The starting design is an antibody Fv set against a DUF192 domain-containing protein from Luteibacter sp. 329MFSha. Everything here, structures and outcomes alike, comes from computer prediction, and real binding may differ.

Target: MLTRVLSVAFFLAPLAATAATPPSVTLHGARFSTEFAVSDAQRERGLMFRTELKPDQSMLFIFPDSQPRAFWMKNTLIPLDILYFDGARKLVAMQLNAQPCKADPCAIYPSDGRDAAYVLEVAAGAAGRLGLKLGETLAIEGAAPSAR

Starting design: VH: DVQLQESGPSLVKPSQTLSLTCSVTGDSISIGPWSWIRKFPGNRLEYMGYVYYGDDTFYNPSLKSRISITRDTSKNQYYLDLNSVTTEDTATYYCANGKLNYWGQGTLVTVSA VL: DIVLTQSPATLSVTPGNSVSLSCRASQSVRMVLHWYQQKSHESPRLLIKFASHLESGIPSRFSGSGSGTDFTLSINSVETEDFGMYFCQQGLNSMKTFGGGTKLEIK

Predicted starting complex, target first:
Amino acid sequence: MLTRVLSVAFFLAPLAATAATPPSVTLHGARFSTEFAVSDAQRERGLMFRTELKPDQSMLFIFPDSQPRAFWMKNTLIPLDILYFDGARKLVAMQLNAQPCKADPCAIYPSDGRDAAYVLEVAAGAAGRLGLKLGETLAIEGAAPSAR
Amino acid sequence: DVQLQESGPSLVKPSQTLSLTCSVTGDSISIGPWSWIRKFPGNRLEYMGYVYYGDDTFYNPSLKSRISITRDTSKNQYYLDLNSVTTEDTATYYCANGKLNYWGQGTLVTVSA
Amino acid sequence: DIVLTQSPATLSVTPGNSVSLSCRASQSVRMVLHWYQQKSHESPRLLIKFASHLESGIPSRFSGSGSGTDFTLSINSVETEDFGMYFCQQGLNSMKTFGGGTKLEIK
Repeated sequence: MLTRVLSVAFFLAPLAATAATPPSVTLHGARFSTEFAVSDAQRERGLMFRTELKPDQSMLFIFPDSQPRAFWMKNTLIPLDILYFDGARKLVAMQLNAQPCKADPCAIYPSDGRDAAYVLEVAAGAAGRLGLKLGETLAIEGAAPSAR
Repeated sequence: DVQLQESGPSLVKPSQTLSLTCSVTGDSISIGPWSWIRKFPGNRLEYMGYVYYGDDTFYNPSLKSRISITRDTSKNQYYLDLNSVTTEDTATYYCANGKLNYWGQGTLVTVSA
Repeated sequence: DIVLTQSPATLSVTPGNSVSLSCRASQSVRMVLHWYQQKSHESPRLLIKFASHLESGIPSRFSGSGSGTDFTLSINSVETEDFGMYFCQQGLNSMKTFGGGTKLEIK
């Protein structure tokens, strides 16, 4: 008496939690992981007290409006390139190789009268290595958070 | 709406300490720098300094041996102390935010014997 | 310190006419030059930031121009409420300085 046992195993594929796209930006074909600064508190803190920013890391400051901006390096421990983008995400100004400022008076790094709605901070030298020119488009991976 | 208001004595004797309070509503003083400015008779404005994140400060070098700017974030207030005043410290004193786009009404402090 | 020199010291004008106020910096302040109005018994009011950007709520008859060391505040068709003191201020670093002011008065 031959007993055939057919076992149909239903493998429930684990419900893959759709991982949120890691925050990143692309500029001149280079991808940077990014942290967003969207509130007044986040934008004021910025990269203060950071001891390292890797060549593929960045911080993106998002403002609620497009205006002339000025950044400083108060309490910033690493040299940065400061990149200003208008409301259409076009590069409109650059302040390259901004130096750490631990003590006043701290220099101001303005957008030179250009209106900016986005500011990207990257490690100093990134703009030169990419050969950035004004008018380049910043691409933001996924939905950009709203400025607060 | 951000509002700043100065308070303190209007008359101080020479050699004493001038002490003022700025009360802030509509914004947190833990965010950004918060400034003191004074206006002398004759309309000359002088930036005095600020208090900032972590109680960090900047002082105008002309005042740095006499000035102290402090804050109490729990009261949302920050303070000016100016030591060893003379009649040349008679001025209207203003508090203002770091961008200097919100100012208090100002308080006249007279230094006289 | 960066010295800001304003001229003229006093400007007398009939309402309806246009005026220009000058601010000259002792060294380049790039575009980091701001303009304030102060009327009698009032606090300073920001008019123009970064040389040419009109602050929210300021009438469009106010405008600013210039860069580097030479800056101009223009008032098109002066109104009676515009009389008072005008100051420029530079913010190129933490040590902010103000100009000596221009008094705008009725002719």

Numbering runs sequentially along each chain. Binder residues are marked VH or VL, and unmarked residues belong to the target. VH meets the helix bearing Glu44 and reaches across to Trp72 and Lys74, while VL covers the loops from Gln67 to Ala70 and Asp104 to Gly113.

VH Asp56 forms a salt bridge with Lys74. VL Arg30 forms one with Asp112 and also contacts Gln95 and Pro110. Does VH D56G + VL R30G tend to improve or spoil predicted binding?

It spoils it badly, leaving no reliable pose. Stripping both side chains probably removes too much, though neither substitution can be blamed alone. The starting design remains the running best.

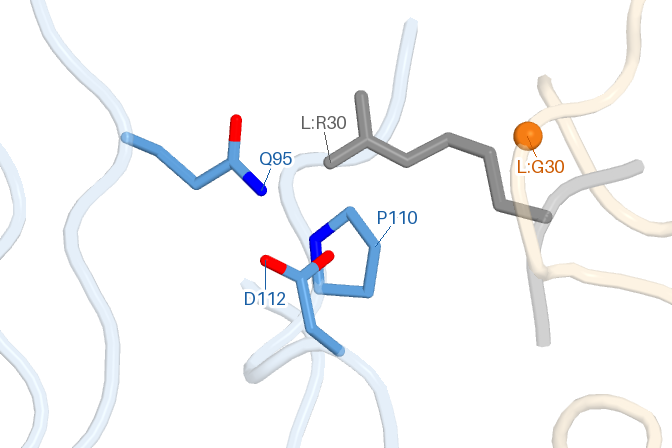
VL R30G near Gln95, Pro110 and Asp112, with the old side chain gray, the new one orange and target residues blue. Throughout, dashed lines are the polar contacts of just the one model drawn; the text goes by what most predictions agree on, which may be fewer bonds.

VL His53 rests against Gln67 and Pro68. Before VL H53Y goes on an order sheet, is it expected to hurt binding?

No, it is predicted to help, and is carried forward. Tyrosine touches the same residues, and its larger ring may cover the proline better. Elsewhere, VH Tyr50 loses its hydrogen bond to Asp104.

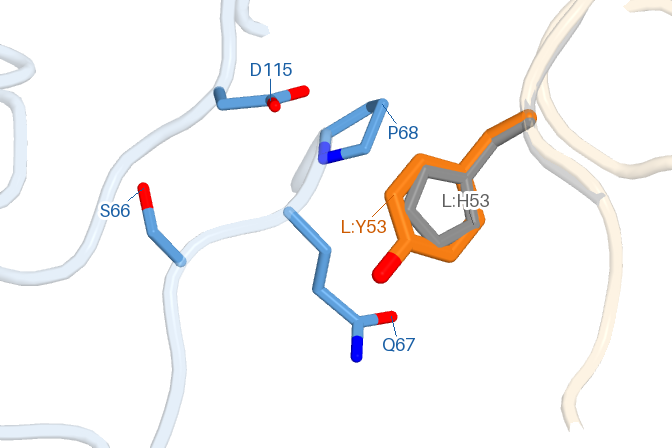
VL H53Y beside Gln67 and Pro68.

VH Tyr52 hydrogen-bonds to Glu44 and packs against it, Trp72 and Lys74, while VH Thr57 only grazes Lys74 and Asp104. Should I expect VH Y52R + T57L to boost binding?

No, expect a steep decline, with no trustworthy pose. Losing the well-connected tyrosine is the likelier cause, but the pair does not isolate it.

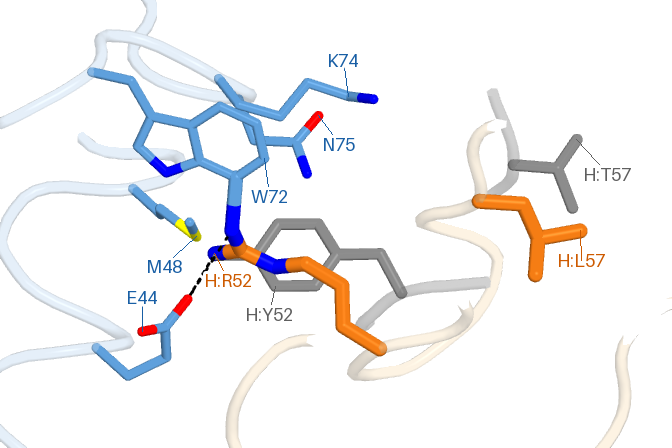
VH Y52R + T57L near Glu44, Trp72 and Lys74.

VH Asp56 pairs with Lys74, and VL Met31 lies against Asp112 and Gly113. Would the binder fare better or worse after VH D56Q + VL M31R?

Better, in the prediction, and both substitutions join the running best. VH Gln56 trades the salt bridge for a hydrogen bond to Asn75, and VH Tyr50 regains its bond to Asp104. VL Arg31 keeps the methionine's contacts while bringing positive charge near Asp112. Either substitution could account for the gain.

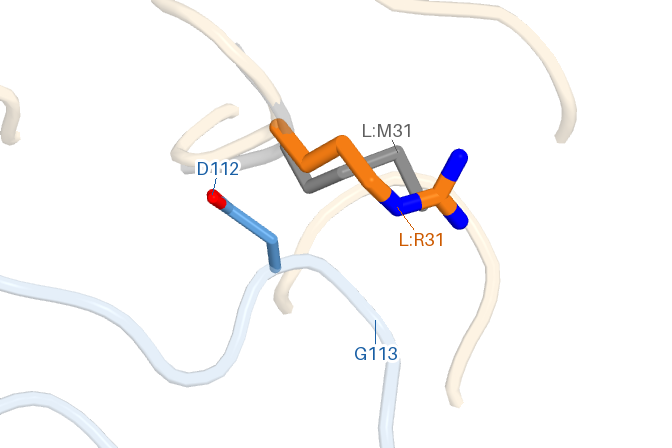
VL M31R beside Asp112 and Gly113.

VL Tyr53 covers Gln67 and Pro68, and VL Asn93 touches Pro105. Would VL Y53R + N93S disrupt binding?

Yes, predicted binding is severely disrupted. VL Arg53 keeps Pro68 and gains a salt bridge to Asp115 but leaves Gln67, while VL Ser93 scarcely reaches the target. The new charge pair apparently cannot make up for the lost packing.

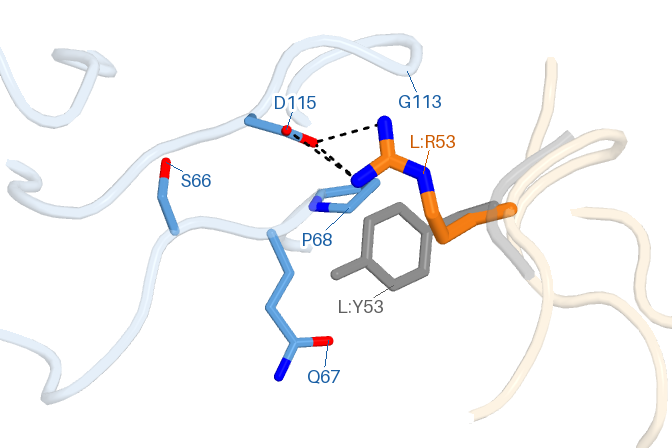
VL Y53R near Gln67, Pro68 and Asp115.

VL Phe50 sits on Pro68 and Ala70, and VL Asn93 on Pro105. Could you tell me whether VL F50R + N93D improves or spoils binding?

It is predicted to spoil it heavily, and no dependable pose emerges. Arginine may suit that small nonpolar patch poorly, and aspartate may be repelled by nearby Asp104.

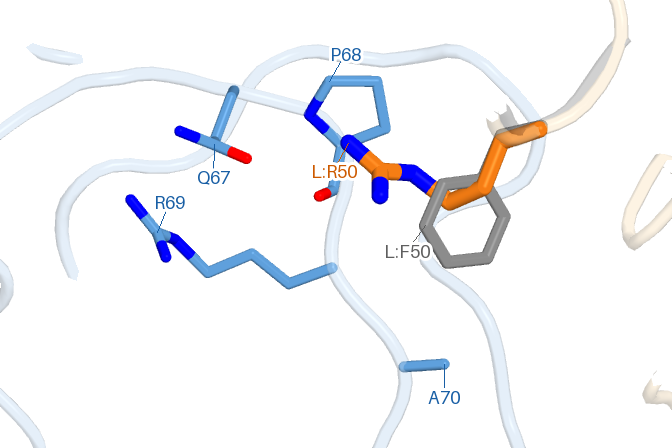
VL F50R, laid onto the earlier design's pose, near Pro68, Arg69 and Ala70.

Before I order VH Y52H, which alters only the ring touching Glu44, Trp72 and Lys74, does it hurt binding?

Yes, modelled binding suffers greatly. Histidine keeps only Trp72, and a new contact from VH Pro33 to that tryptophan does not compensate. The position seems to need tyrosine's reach and the hydroxyl that can bond to Glu44.

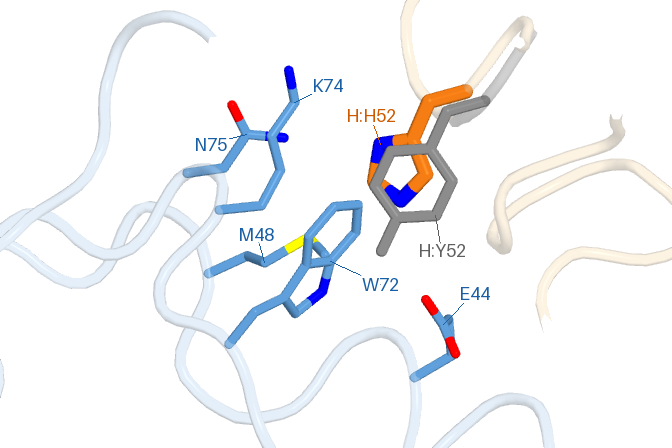
VH Y52H among Glu44, Trp72 and Lys74.

VL Leu92 makes a backbone hydrogen bond with Ile108, and VH Tyr52 still spans Glu44, Trp72 and Lys74. Should I expect a boost from VH Y52V + VL L92Y?

No, expect a large decline and no credible pose. Valine is shorter even than histidine and has no polar group, so it could explain the loss alone. This says little about VL Tyr92.

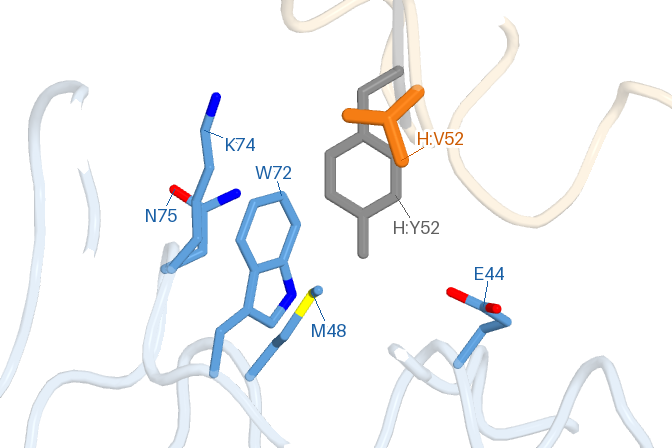
VH Y52V among Glu44, Trp72 and Lys74.

VL Asn93 leans on Pro105. Would binding be better or worse after VL N93L?

Neither, it is predicted to be similar, and the running best stands. Leucine only brushes the target. VL Ser94 trades Asp104 and Pro105 for Trp72, while VL Met95 takes up Pro105, so the loop seems able to redistribute its contacts. That hints that VL Y53R did the harm when paired with N93S.

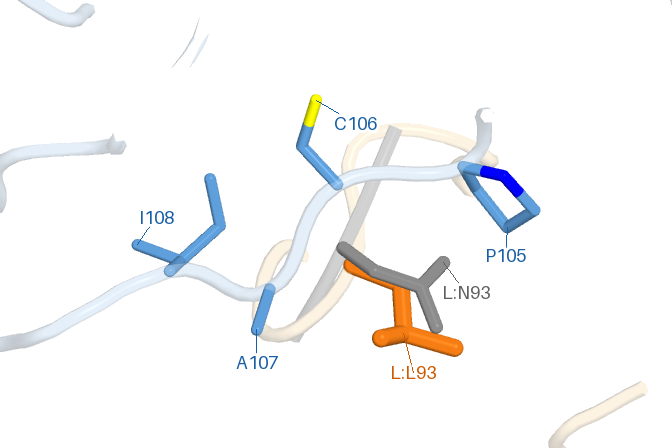
VL N93L beside the stretch from Pro105 to Ile108.

The framework residue VL Lys49 hydrogen-bonds to Gln67, and VL Leu92 holds Ile108 through its backbone. Would VL K49Q + L92F disrupt binding?

Yes, the predicted loss is large, and the pose becomes uncertain. Glutamine may be too short to keep the Gln67 bond, but its effect cannot be separated from the phenylalanine's.

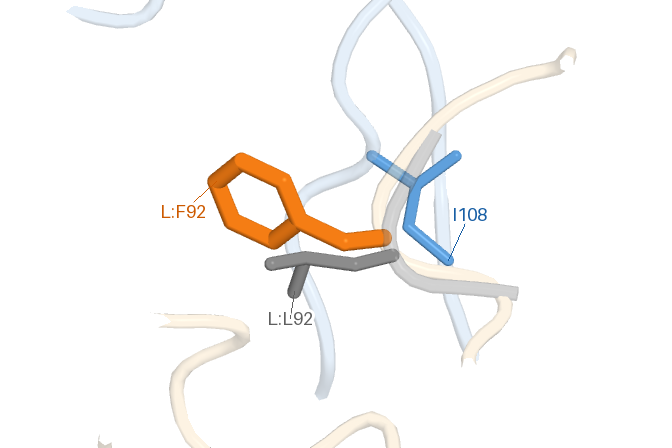
VL L92F beside Ile108.

VH Ile31 packs against Ala41 and Glu44, and VH Tyr52 engages Glu44, Trp72 and Lys74. Does VH I31G + Y52R tend to improve or spoil binding?

It spoils predicted binding badly, with no convincing pose. Arginine could in principle pair with Glu44, but it lacks tyrosine's ring and would sit near the positive Lys74. Glycine may add to the loss by uncovering the helix.

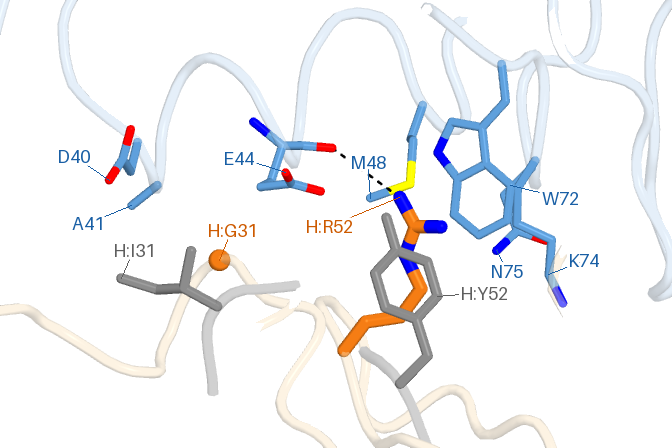
VH I31G + Y52R near Ala41, Glu44, Trp72 and Lys74.

Before VL F50H goes on the order sheet, does changing the ring that lies on Pro68 and Ala70 hurt binding?

Yes, expected binding suffers severely, and the model finds no firm pose. Histidine is smaller and more polar, so this patch probably needs a hydrophobic face, which also fits the arginine result.

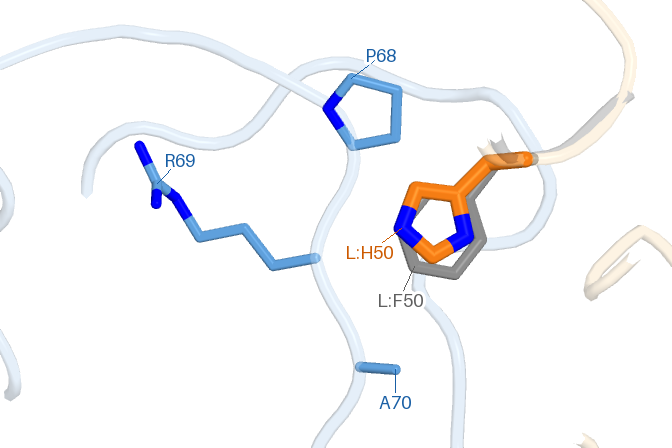
VL F50H, laid onto the earlier design's pose, near Pro68, Arg69 and Ala70.

Should I expect VH I31V, which shortens the side chain resting on Ala41 and Glu44, to boost binding?

No, expect essentially no change. Valine touches Asp40 and Ala41 instead, suggesting that either branched hydrophobic residue serves. The running best keeps isoleucine.

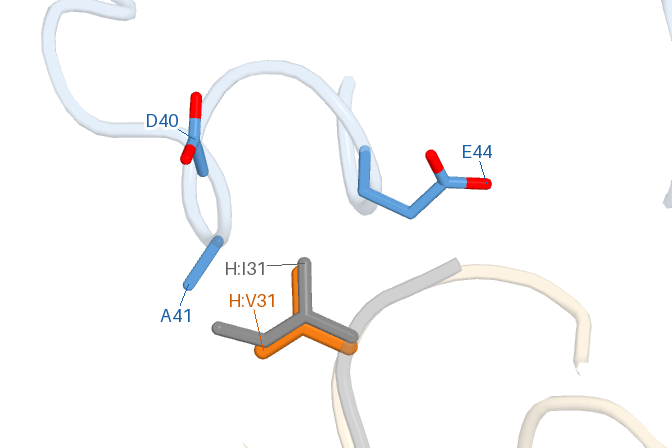
VH I31V beside Asp40, Ala41 and Glu44.

VH Pro33 just skims Glu44. VL Ser94 hydrogen-bonds to Asp104 and the Cys106 backbone and touches Pro105. Would the binder do better or worse after VH P33F + VL S94T?

Worse, according to the model. VH Phe33 finds no lasting contact, and VL Thr94 keeps Cys106 but exchanges Asp104 and Pro105 for Trp72. A similar exchange was harmless with VL N93L, so the contacts leave this decline unexplained.

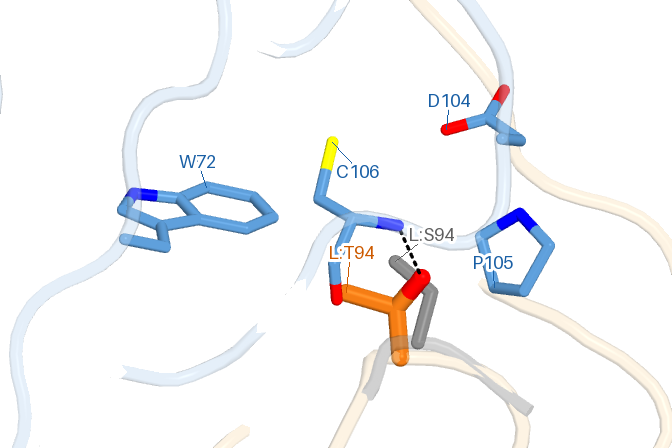
VL S94T among Trp72, Asp104, Pro105 and Cys106.

VL Arg31 lies along Asp112 and Gly113. Would VL R31L disrupt binding?

Yes, predicted binding weakens. Leucine touches only Asp112, and VH Tyr53 loses Met48. Arginine's length and charge probably suit this acidic loop better, although it forms no modelled salt bridge.

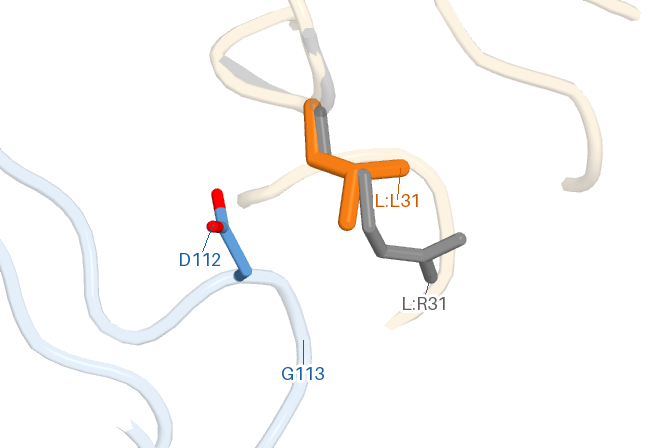
VL R31L beside Asp112 and Gly113.

VH Ser28 has no lasting target contact, and VL Leu92 bonds to Ile108 backbone to backbone. Can you tell me whether VH S28D + VL L92Y improves or spoils binding?

It is predicted to improve it, and both substitutions are kept. VH Asp28 stays clear of the target, and VL Tyr92 preserves the backbone bond. VL Ser94 moves from Pro105 to Trp72, VL Met95 picks up Pro105, and both hydrogen bonds to Asp104 disappear. These shifts do not explain the gain, and neither substitution can claim it alone.

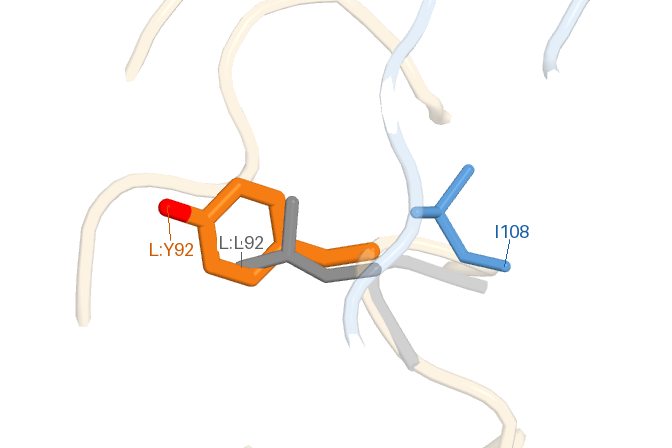
VL L92Y beside Ile108.

The best design overall carries VH S28D + D56Q and VL M31R + H53Y + L92Y. It has a confidently modelled interface and is predicted to bind far better than the start.

Final design: VH: DVQLQESGPSLVKPSQTLSLTCSVTGDDISIGPWSWIRKFPGNRLEYMGYVYYGDQTFYNPSLKSRISITRDTSKNQYYLDLNSVTTEDTATYYCANGKLNYWGQGTLVTVSA VL: DIVLTQSPATLSVTPGNSVSLSCRASQSVRRVLHWYQQKSHESPRLLIKFASYLESGIPSRFSGSGSGTDFTLSINSVETEDFGMYFCQQGYNSMKTFGGGTKLEIK

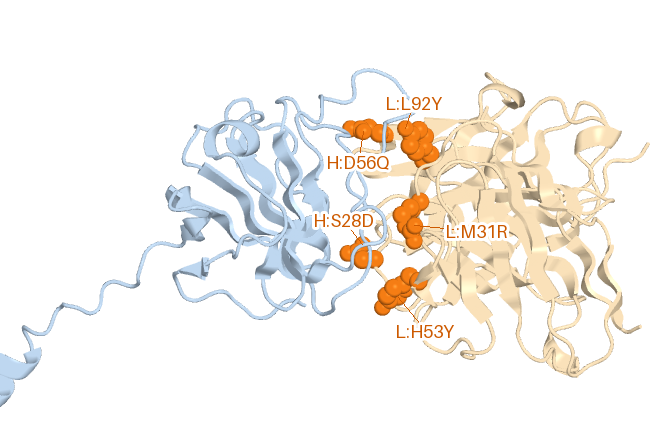
The whole final complex, with the target pale blue, the binder pale orange and side chains that differ from the start as orange spheres.

What, then, does this target want from a binder?

The predictions favor aromatic side chains at three positions: tyrosine at VH 52 between Glu44, Trp72 and Lys74, phenylalanine at VL 50 on Pro68 and Ala70, and tyrosine at VL 53 on Gln67 and Pro68. They also favor arginine over leucine at VL 31, near Asp112. VH Gln56, VH Asp28 and VL Tyr92 come from improved designs, but only as members of pairs. VL Arg30 and VL Lys49 look worth keeping on similarly paired evidence, as do the backbone bonds from VL 92 and 94 to Ile108 and Cys106.

VH 31 tolerates valine and VL 93 tolerates leucine, and the hydrogen bonds to Asp104 appear dispensable. Above all, the predictions advise against replacing the three rings with histidine, arginine or a small side chain, even where a new salt bridge is on offer.